The target is a Halobacterial output domain-containing protein from Rhodobacterales.

Target sequence: MRLEPTPEGGFVIDAQDLGPLLGVDAAQVPDLMREGHLTRRFERGEGEDLGRFRLTFRYGTVTVRLVLTADGTVIEQSRILGAVPS

Starting nanobody sequence: QVQLVESGGGMVQPGGSLRLSCAASGFIFSLHAMSWVRRAPGKGPEWVSTIGVFTGRTSYADSVKGRFTISRDNAKNTLYLQMNSLKPEDTALYYCTAQPGFIGGRIYVEPPYWGQGTQVTVSS

Predicted starting complex, target first:
């Protein structure tokens, strides 16, 4: 999977790709984010992880993490159930 | 150039109230979701509250529900946090943050904009 890089140094993911990862209908994703029920987080890697990026999406007890290179290539993906600190 | 400037912090006794403000410039304020995040001494950042784009829905951490109210004034490019019934545990440096919204089914995940923070101290 490859996400589109943005000029602002971030990435774009389509709701049709994100929804299945979180166990929600893609059509619901925009409303869930607008309402604050589905959150997103951007982190830039440092040190050994320089040049890598981590995107975190949370909905209820589901957390999805994607690790990407600068061109948007997803090199790691994890799905975690339950409360995740930070 | 984006700026987020927090103000309204200070020292207050337990049970007191404060209203924080965050003045925004350099981006289209109404198209950004806005959040408050706090950092207590010796602890990592803790999400407090989020308000969606325009006059969107609000959400709160369980620890502040019923005591804090987030709001925004898009005409003044200003975000607010009304804090009532303050407790010593609310002592922290409070930051406002901004993230762009989304267009259709395209979800943007970008570095959030951060302010410098305003200190809130609740002392007995």
């Amino acid at each position: 999977m490859r996400l589109e890089p943005t000029p602002e140094g971030g990435f774009v993911i389509d709701a049709q790709d994100l929804g299945p990862l979180l166990g929600v209908d893609a059509a619901q994703v925009p409303d869930l984010m607008r309402e604050g029920h589905l959150t997103r987080r951007f982190e830039r890697g440092e040190g050994e992880d320089l040049g890598r990026f981590r995107l975190t999406f949370r909905y209820g007890t589901v957390t999805v993490r994607l690790v990407l290179t600068a061109d948007g290539t997803v090199i790691e993906q994890s799905r975690i159930l339950g409360a995740v600190p930070s | 150039q984006v700026q987020l400037v927090e103000s309204g912090g200070g020292m207050v006794q337990p049970g007191g109230s404060l209203r924080l403000s965050c003045a925004a410039s350099g981006f289209i304020f109404s198209l950004h979701a806005m959040s408050w995040v706090r950092r207590a001494p010796g602890k990592g950042p803790e999400w407090v509250s989020t308000i969606g784009v325009f006059t969107g829905r609000t959400s709160y951490a369980d620890s502040v529900k019923g005591r804090f109210t987030i709001s925004r004034d898009n005409a003044k490019n200003t975000l607010y946090l009304q804090m009532n019934s303050l407790k010593p545990e609310d002592t922290a440096l409070y930051y406002c943050t901004a993230q762009p919204g989304f267009i259709g089914g395209r979800i943007y995940v970008e570095p959030p904009y951060w302010g410098q923070g305003t200190q809130v101290t609740v002392s007995s």

All structures and outcomes below are computed predictions, not measurements, and real binding may differ.

The first mutant carries T58→K in CDR2 and F102→Y, G105→K and E110→P in CDR3 (sequential numbering). Originally, T58 makes no steady contact, F102 rests on target P30, M33 and R34, G105 pairs backbones with target A15, and E110 hydrogen-bonds to target T6. Predicted binding after these mutations is reduced, so the starting design stays. No reliable pose emerges to explain the loss.

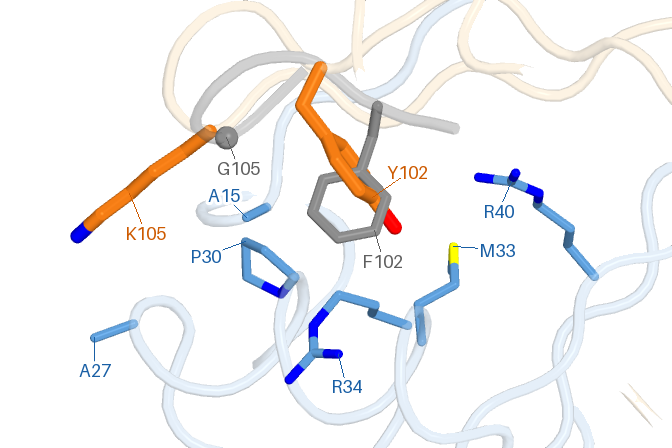
F102→Y and G105→K beside target A15, P30, M33 and R34, with old side chains gray, new ones orange and target residues blue. The close-ups each come from a single predicted structure, whose polar contacts are dashed; the text follows the consensus of the predictions, so the two can differ.

The next mutant combines R57→H, I107→W, Y108→L and E110→H. Binder R57 grazes target R34, I107 pairs backbones with target I13 and touches V29 and M33, and Y108 and E110 both meet target T6. Following these mutations, the nanobody is predicted to bind more weakly. Its placement is uncertain, though tryptophan may be too bulky for the isoleucine's site.

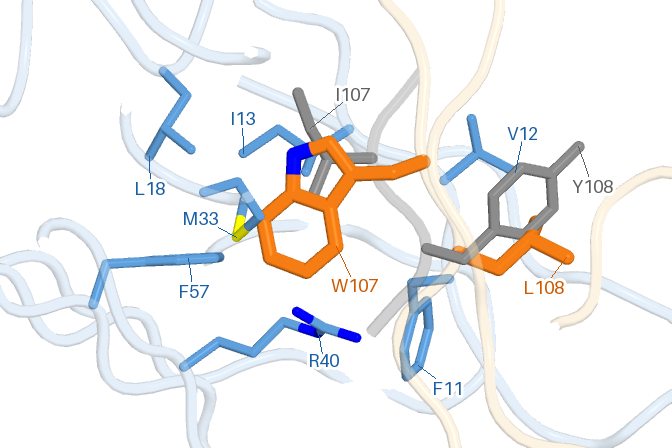
I107→W and Y108→L near target V12, I13 and M33.

F54→Y, Q99→E and G105→N alter a phenylalanine without steady contact, a glutamine brushing target R40 and the glycine paired with target A15. Predicted affinity improves, making this the best design so far. Binder N105 keeps the backbone bond and adds packing against target A15, E99 settles against target R40, and Y54 grazes target R34. Closer packing and complementary charge may both help.

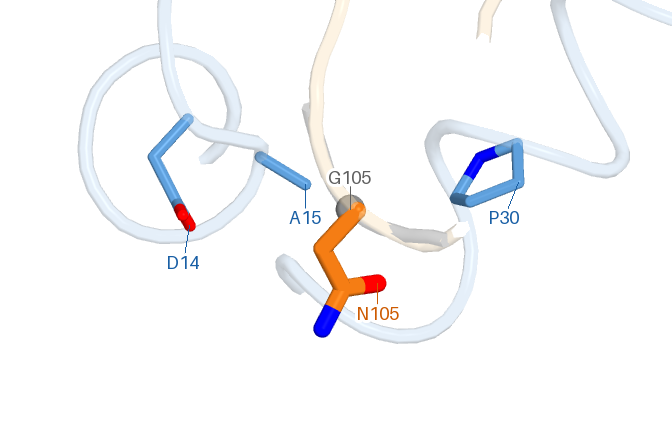
G105→N with target D14, A15 and P30.

Onto this design come A33→T, G52→R, V53→A and E110→Q. Binder A33 grazes target R40, G52 lacks steady contact, V53 touches target R34, and E110 bonds to target T6 near the acidic E8. These mutations give a higher computed affinity and are carried forward. Binder Q110 keeps the hydrogen bond without the like charge, while R52 reaches target G36 and Y113 meets target E8. Relief of repulsion plausibly contributes.

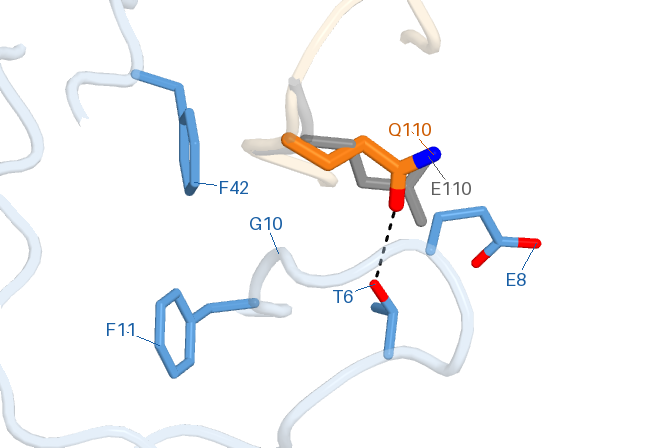
E110→Q with target T6, E8 and G10.

A53→E, E99→N and Q110→K replace residues that now graze target R34, graze target R40 and bond to target T6, respectively. Modelled binding is greatly reduced. Binder K110 loses the hydrogen bond and lies against target G10 and F42, close to R44, where positive charges may repel. Binder E53 has no steady partner, and N99 remains marginal.

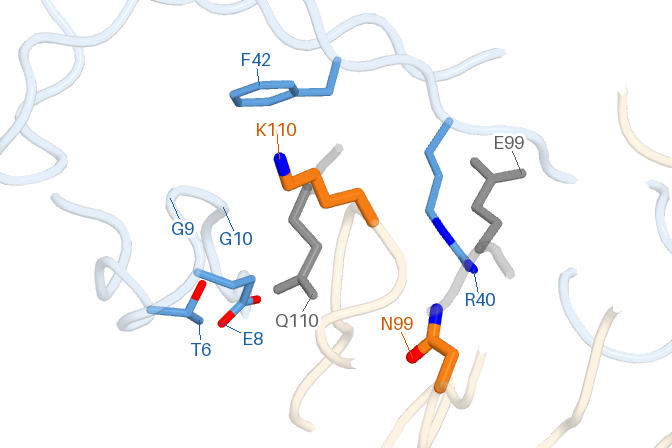
Q110→K and E99→N near target T6, G10, R40 and F42.

F102→D and Y108→F change the ring resting on target P30, M33 and R34 and the ring covering target T6 and V12. This mutant is expected to bind more weakly. Binder F108 keeps the tyrosine's contacts, but D102 trades its packing for a salt bridge with target R40, and Q110 loses its bond to target T6. The new charge pair probably cannot replace the nonpolar contact.

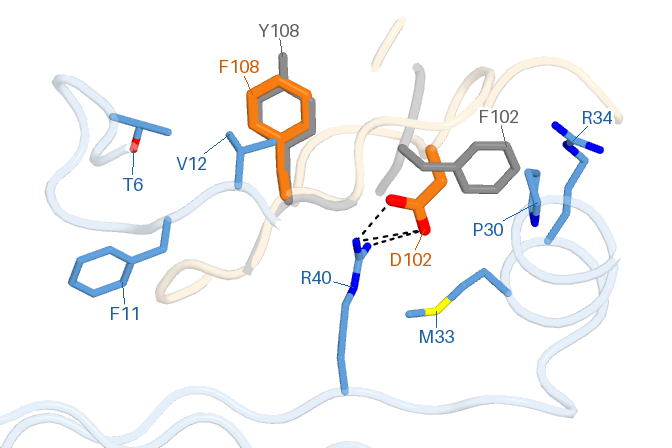
Y108→F and F102→D with target T6, V12, M33 and R40.

Next come T55→I, F102→I, N105→Y and R106→K. Binder T55 skims target R34 and E35, F102 covers the same helix, N105 meets target A15, and R106 forms a salt bridge with target E4. Predicted affinity is reduced. Binder Y105 gains target A27 and P30, and K106 switches to target D14. However, I55 disengages, I102 misses target R34, and Q110 loses its bond to target T6, losses that may outweigh the gains.

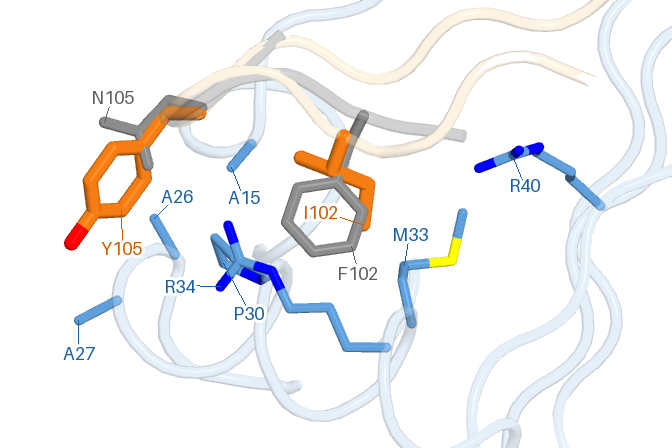
N105→Y and F102→I near target A15, A27, P30 and M33.

P100→L and F102→L alter a proline whose backbone bonds to target R40 and the ring on target P30, M33 and R34. Together they give a far higher predicted affinity, and this becomes the best design so far. Both leucines keep their predecessors' contacts, and binder N105 loses its packing against target A15, so the contacts do not explain the gain. Removing proline may let the loop settle more comfortably.

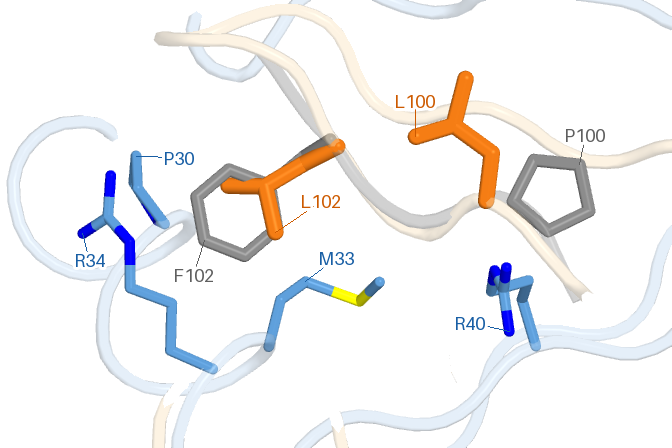
F102→L and P100→L with target P30, M33, R34 and R40.

Y54→R and T55→V change CDR2 residues that now lean on target R34 and E35, respectively. Computed binding after these mutations is reduced. Binder R54 brings positive charge close to target R34, V55 has no steady contact, and I107 loses target L18. Repulsion between the arginines is a likely contributor.

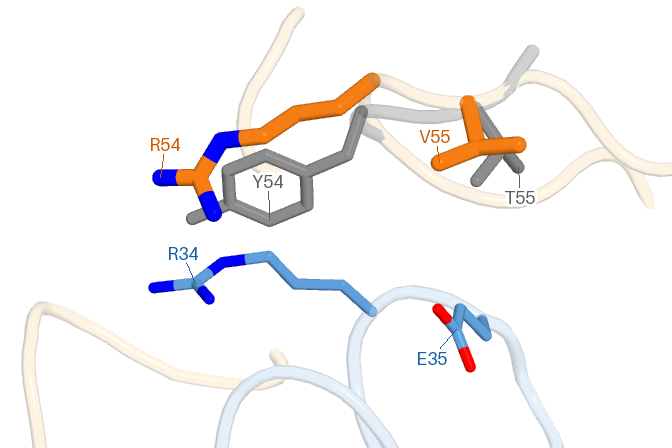
Y54→R and T55→V beside target R34 and E35.

R106→K and Y108→N replace the arginine paired with target E4 and the tyrosine over target T6 and V12. The nanobody is then predicted to bind much more weakly. Binder K106 still touches target V12 but forms no salt bridge, while N108 keeps only its backbone bond to target R40. Both shorter side chains seem to fall short of former partners.

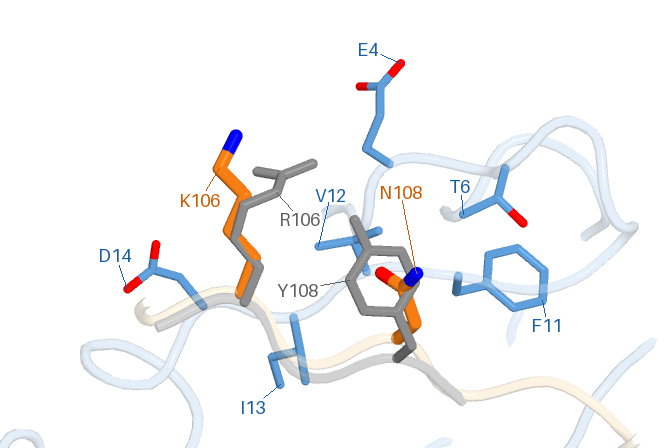
Y108→N and R106→K with target E4, T6 and V12.

E99→D and Y113→K alter a glutamate that packs and forms a salt bridge with target R40, and a tyrosine hydrogen-bonded to target E8. Modelled affinity falls sharply. Binder D99 retains the salt bridge without the packing, and K113 finds no steady partner. Complementary charge alone appears insufficient.

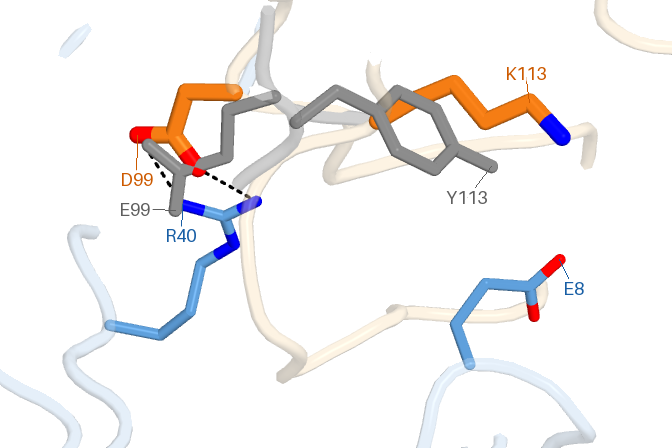
E99→D and Y113→K with target E8 and R40.

T33→S, L102→F and Y108→F involve a threonine without steady contact, the leucine on the target helix and the tyrosine over target T6 and V12. They leave predicted affinity about the same and are not retained. Both phenylalanines preserve the existing contacts, suggesting that the hydroxyl at 108 is dispensable and that 102 accepts either large nonpolar residue.

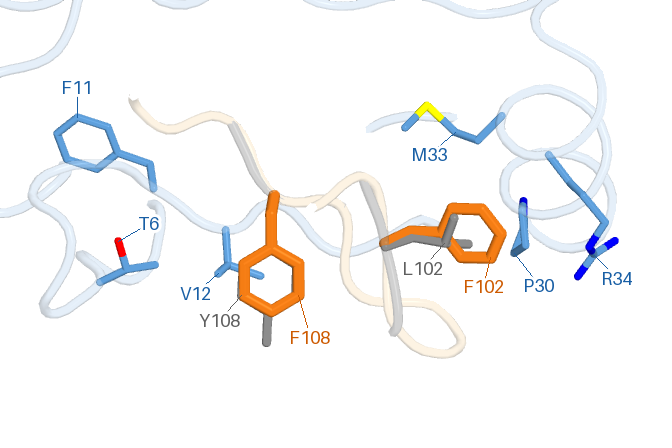
Y108→F and L102→F near target T6, V12, P30 and M33.

I107→D and V109→Q change residues that pair backbones with target I13 and F11. Binder I107 also nestles against target L18, V29 and M33, and V109 against target R40, F42, L55 and F57. Predicted binding is greatly reduced, with no dependable pose. Burying charged or polar groups in these largely hydrophobic sites is probably costly, because they must give up water.

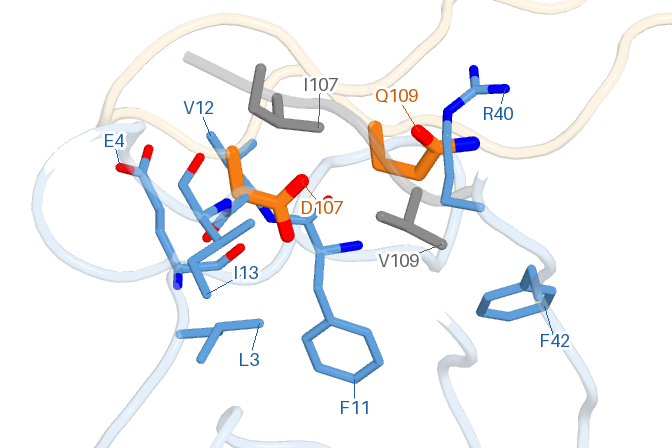
I107→D and V109→Q overlaid on the earlier pose, with target F11, I13, R40 and F42.

Another mutant combines L100→I, I107→T, V109→Y and P111→M. Besides those two hydrophobic sites, it affects the residue whose backbone bonds to target R40 and the proline against target F42. It is expected to bind far more weakly and cannot be placed with confidence. Threonine may be too polar and tyrosine too large, although neither effect is isolated.

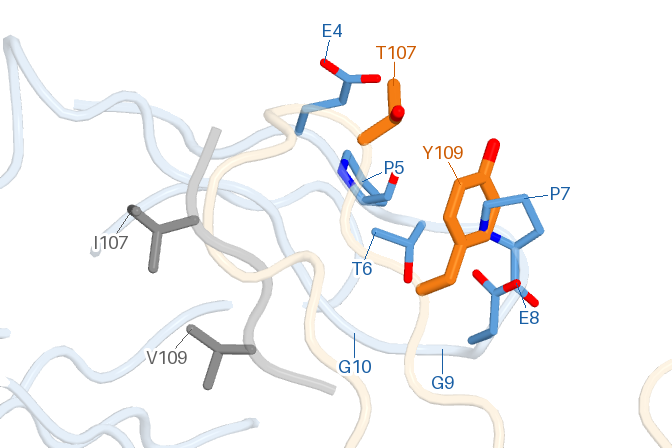
V109→Y and I107→T overlaid on the earlier pose, with target E4 through G10.

Y54→W and L102→F enlarge two residues that both touch target R34. Computed affinity is essentially unchanged, and the best design so far stands. Both new rings keep the same partners. Restoring F102 again costs little, hinting that P100→L mattered more in the earlier gain, though it is untested alone.

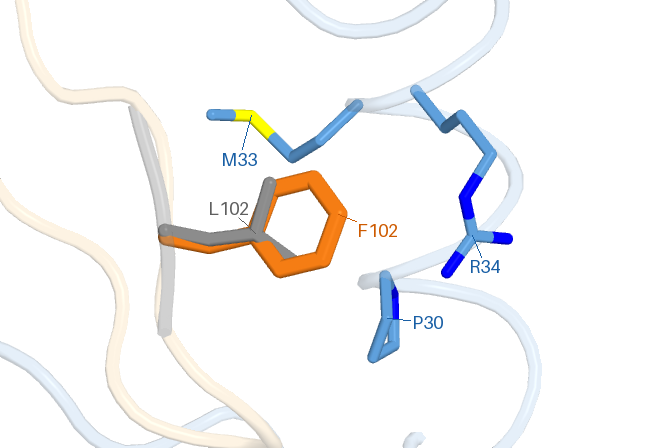
L102→F with target P30, M33 and R34.

Y54→S, T55→A, Y108→L and Y113→F alter the CDR2 contacts with target R34 and E35 and the CDR3 contacts with target T6, V12 and E8. They give a severely compromised predicted affinity. Binder S54 and A55 disengage, L108 retains only target V12, and F113 touches target E8 without a hydrogen bond. These losses probably add up.

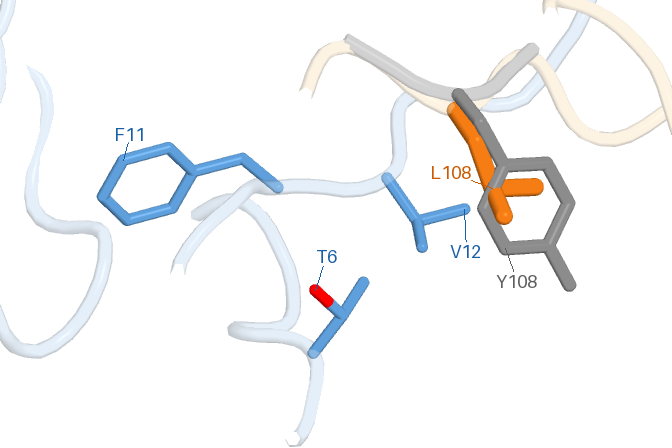
Y108→L beside target T6, F11 and V12.

R52→G and Q110→E restore starting residues where arginine bonds to the backbone of target M33 and glutamine to target T6. Modelled binding is reduced. Binder G52 makes no steady contact, whereas E110 keeps its hydrogen bond and adds packing. The missing arginine, the acid beside target E8, or both may be responsible.

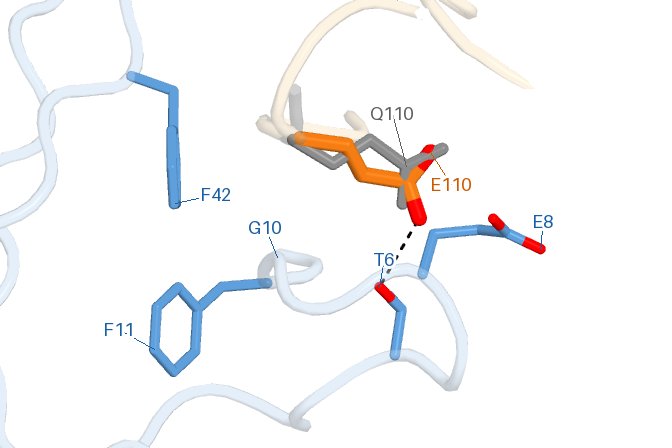
Q110→E with target T6, E8 and G10.

L102→V and Y108→R replace the leucine on target P30, M33 and R34 and the ring over target T6 and V12. This mutant is predicted to bind much more weakly. Binder V102 exchanges packing against target R34 for a backbone bond. Binder R108 abandons the ring's packing for a salt bridge with target E8, which binder Y113 no longer contacts. That charge pair seems a poor substitute for the aromatic contacts.

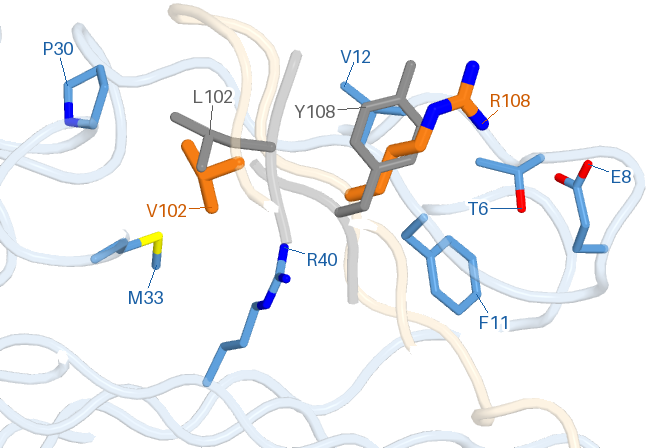
Y108→R and L102→V near target T6, E8, V12 and M33.

R57→A and Y108→F trim an arginine without steady contact and the tyrosine over target T6 and V12. Predicted affinity is about the same, and neither mutation is kept. Binder F108 reproduces the tyrosine's contacts, again suggesting that the ring matters more than its hydroxyl.

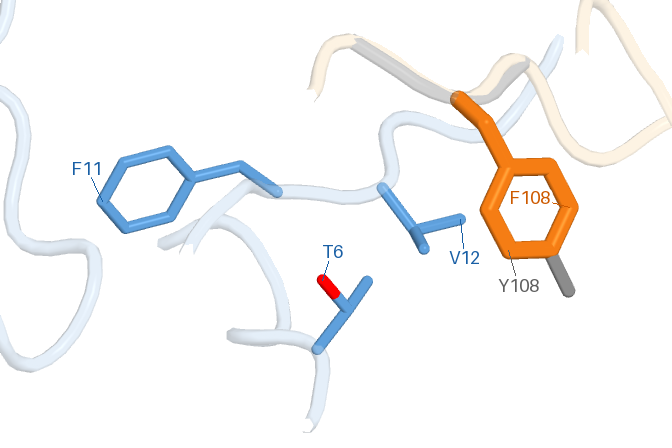
Y108→F with target T6, F11 and V12.

The best design overall carries A33→T, G52→R, V53→A, F54→Y, Q99→E, P100→L, F102→L, G105→N and E110→Q. It has a confidently modelled interface and is predicted to bind far better than the starting nanobody.

Final sequence: QVQLVESGGGMVQPGGSLRLSCAASGFIFSLHTMSWVRRAPGKGPEWVSTIRAYTGRTSYADSVKGRFTISRDNAKNTLYLQMNSLKPEDTALYYCTAELGLIGNRIYVQPPYWGQGTQVTVSS

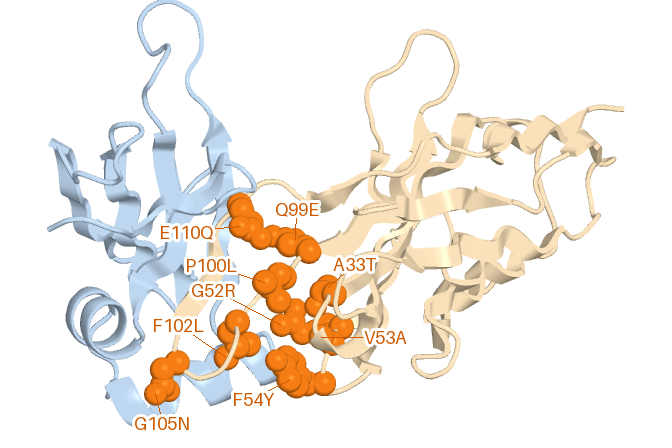
The final complex, with the target pale blue, the binder pale orange and side chains that differ from the start as orange spheres.

The predictions favor a binder whose CDR3 pairs its backbone at 105, 107 and 109 with target A15, I13 and F11, while I107 and V109 fill hydrophobic sites and P111 rests on target F42. They favor tyrosine or phenylalanine at 108, leucine or phenylalanine at 102, and possibly leucine over proline at 100. Around this core, the preferred binder residues are E99 against target R40, R106 against target E4, neutral Q110 against target T6 and Y113 against target E8. In CDR2, R52, an aromatic residue at 54 and T55 engage target M33 through E35.

Because the mutations come in groups, individual preferences remain inferences. On that basis, the predictions discourage polar or oversized residues at 107 and 109, loss of the ring at 108, positive charge at 54 or 110, and trading nonpolar packing for a salt bridge.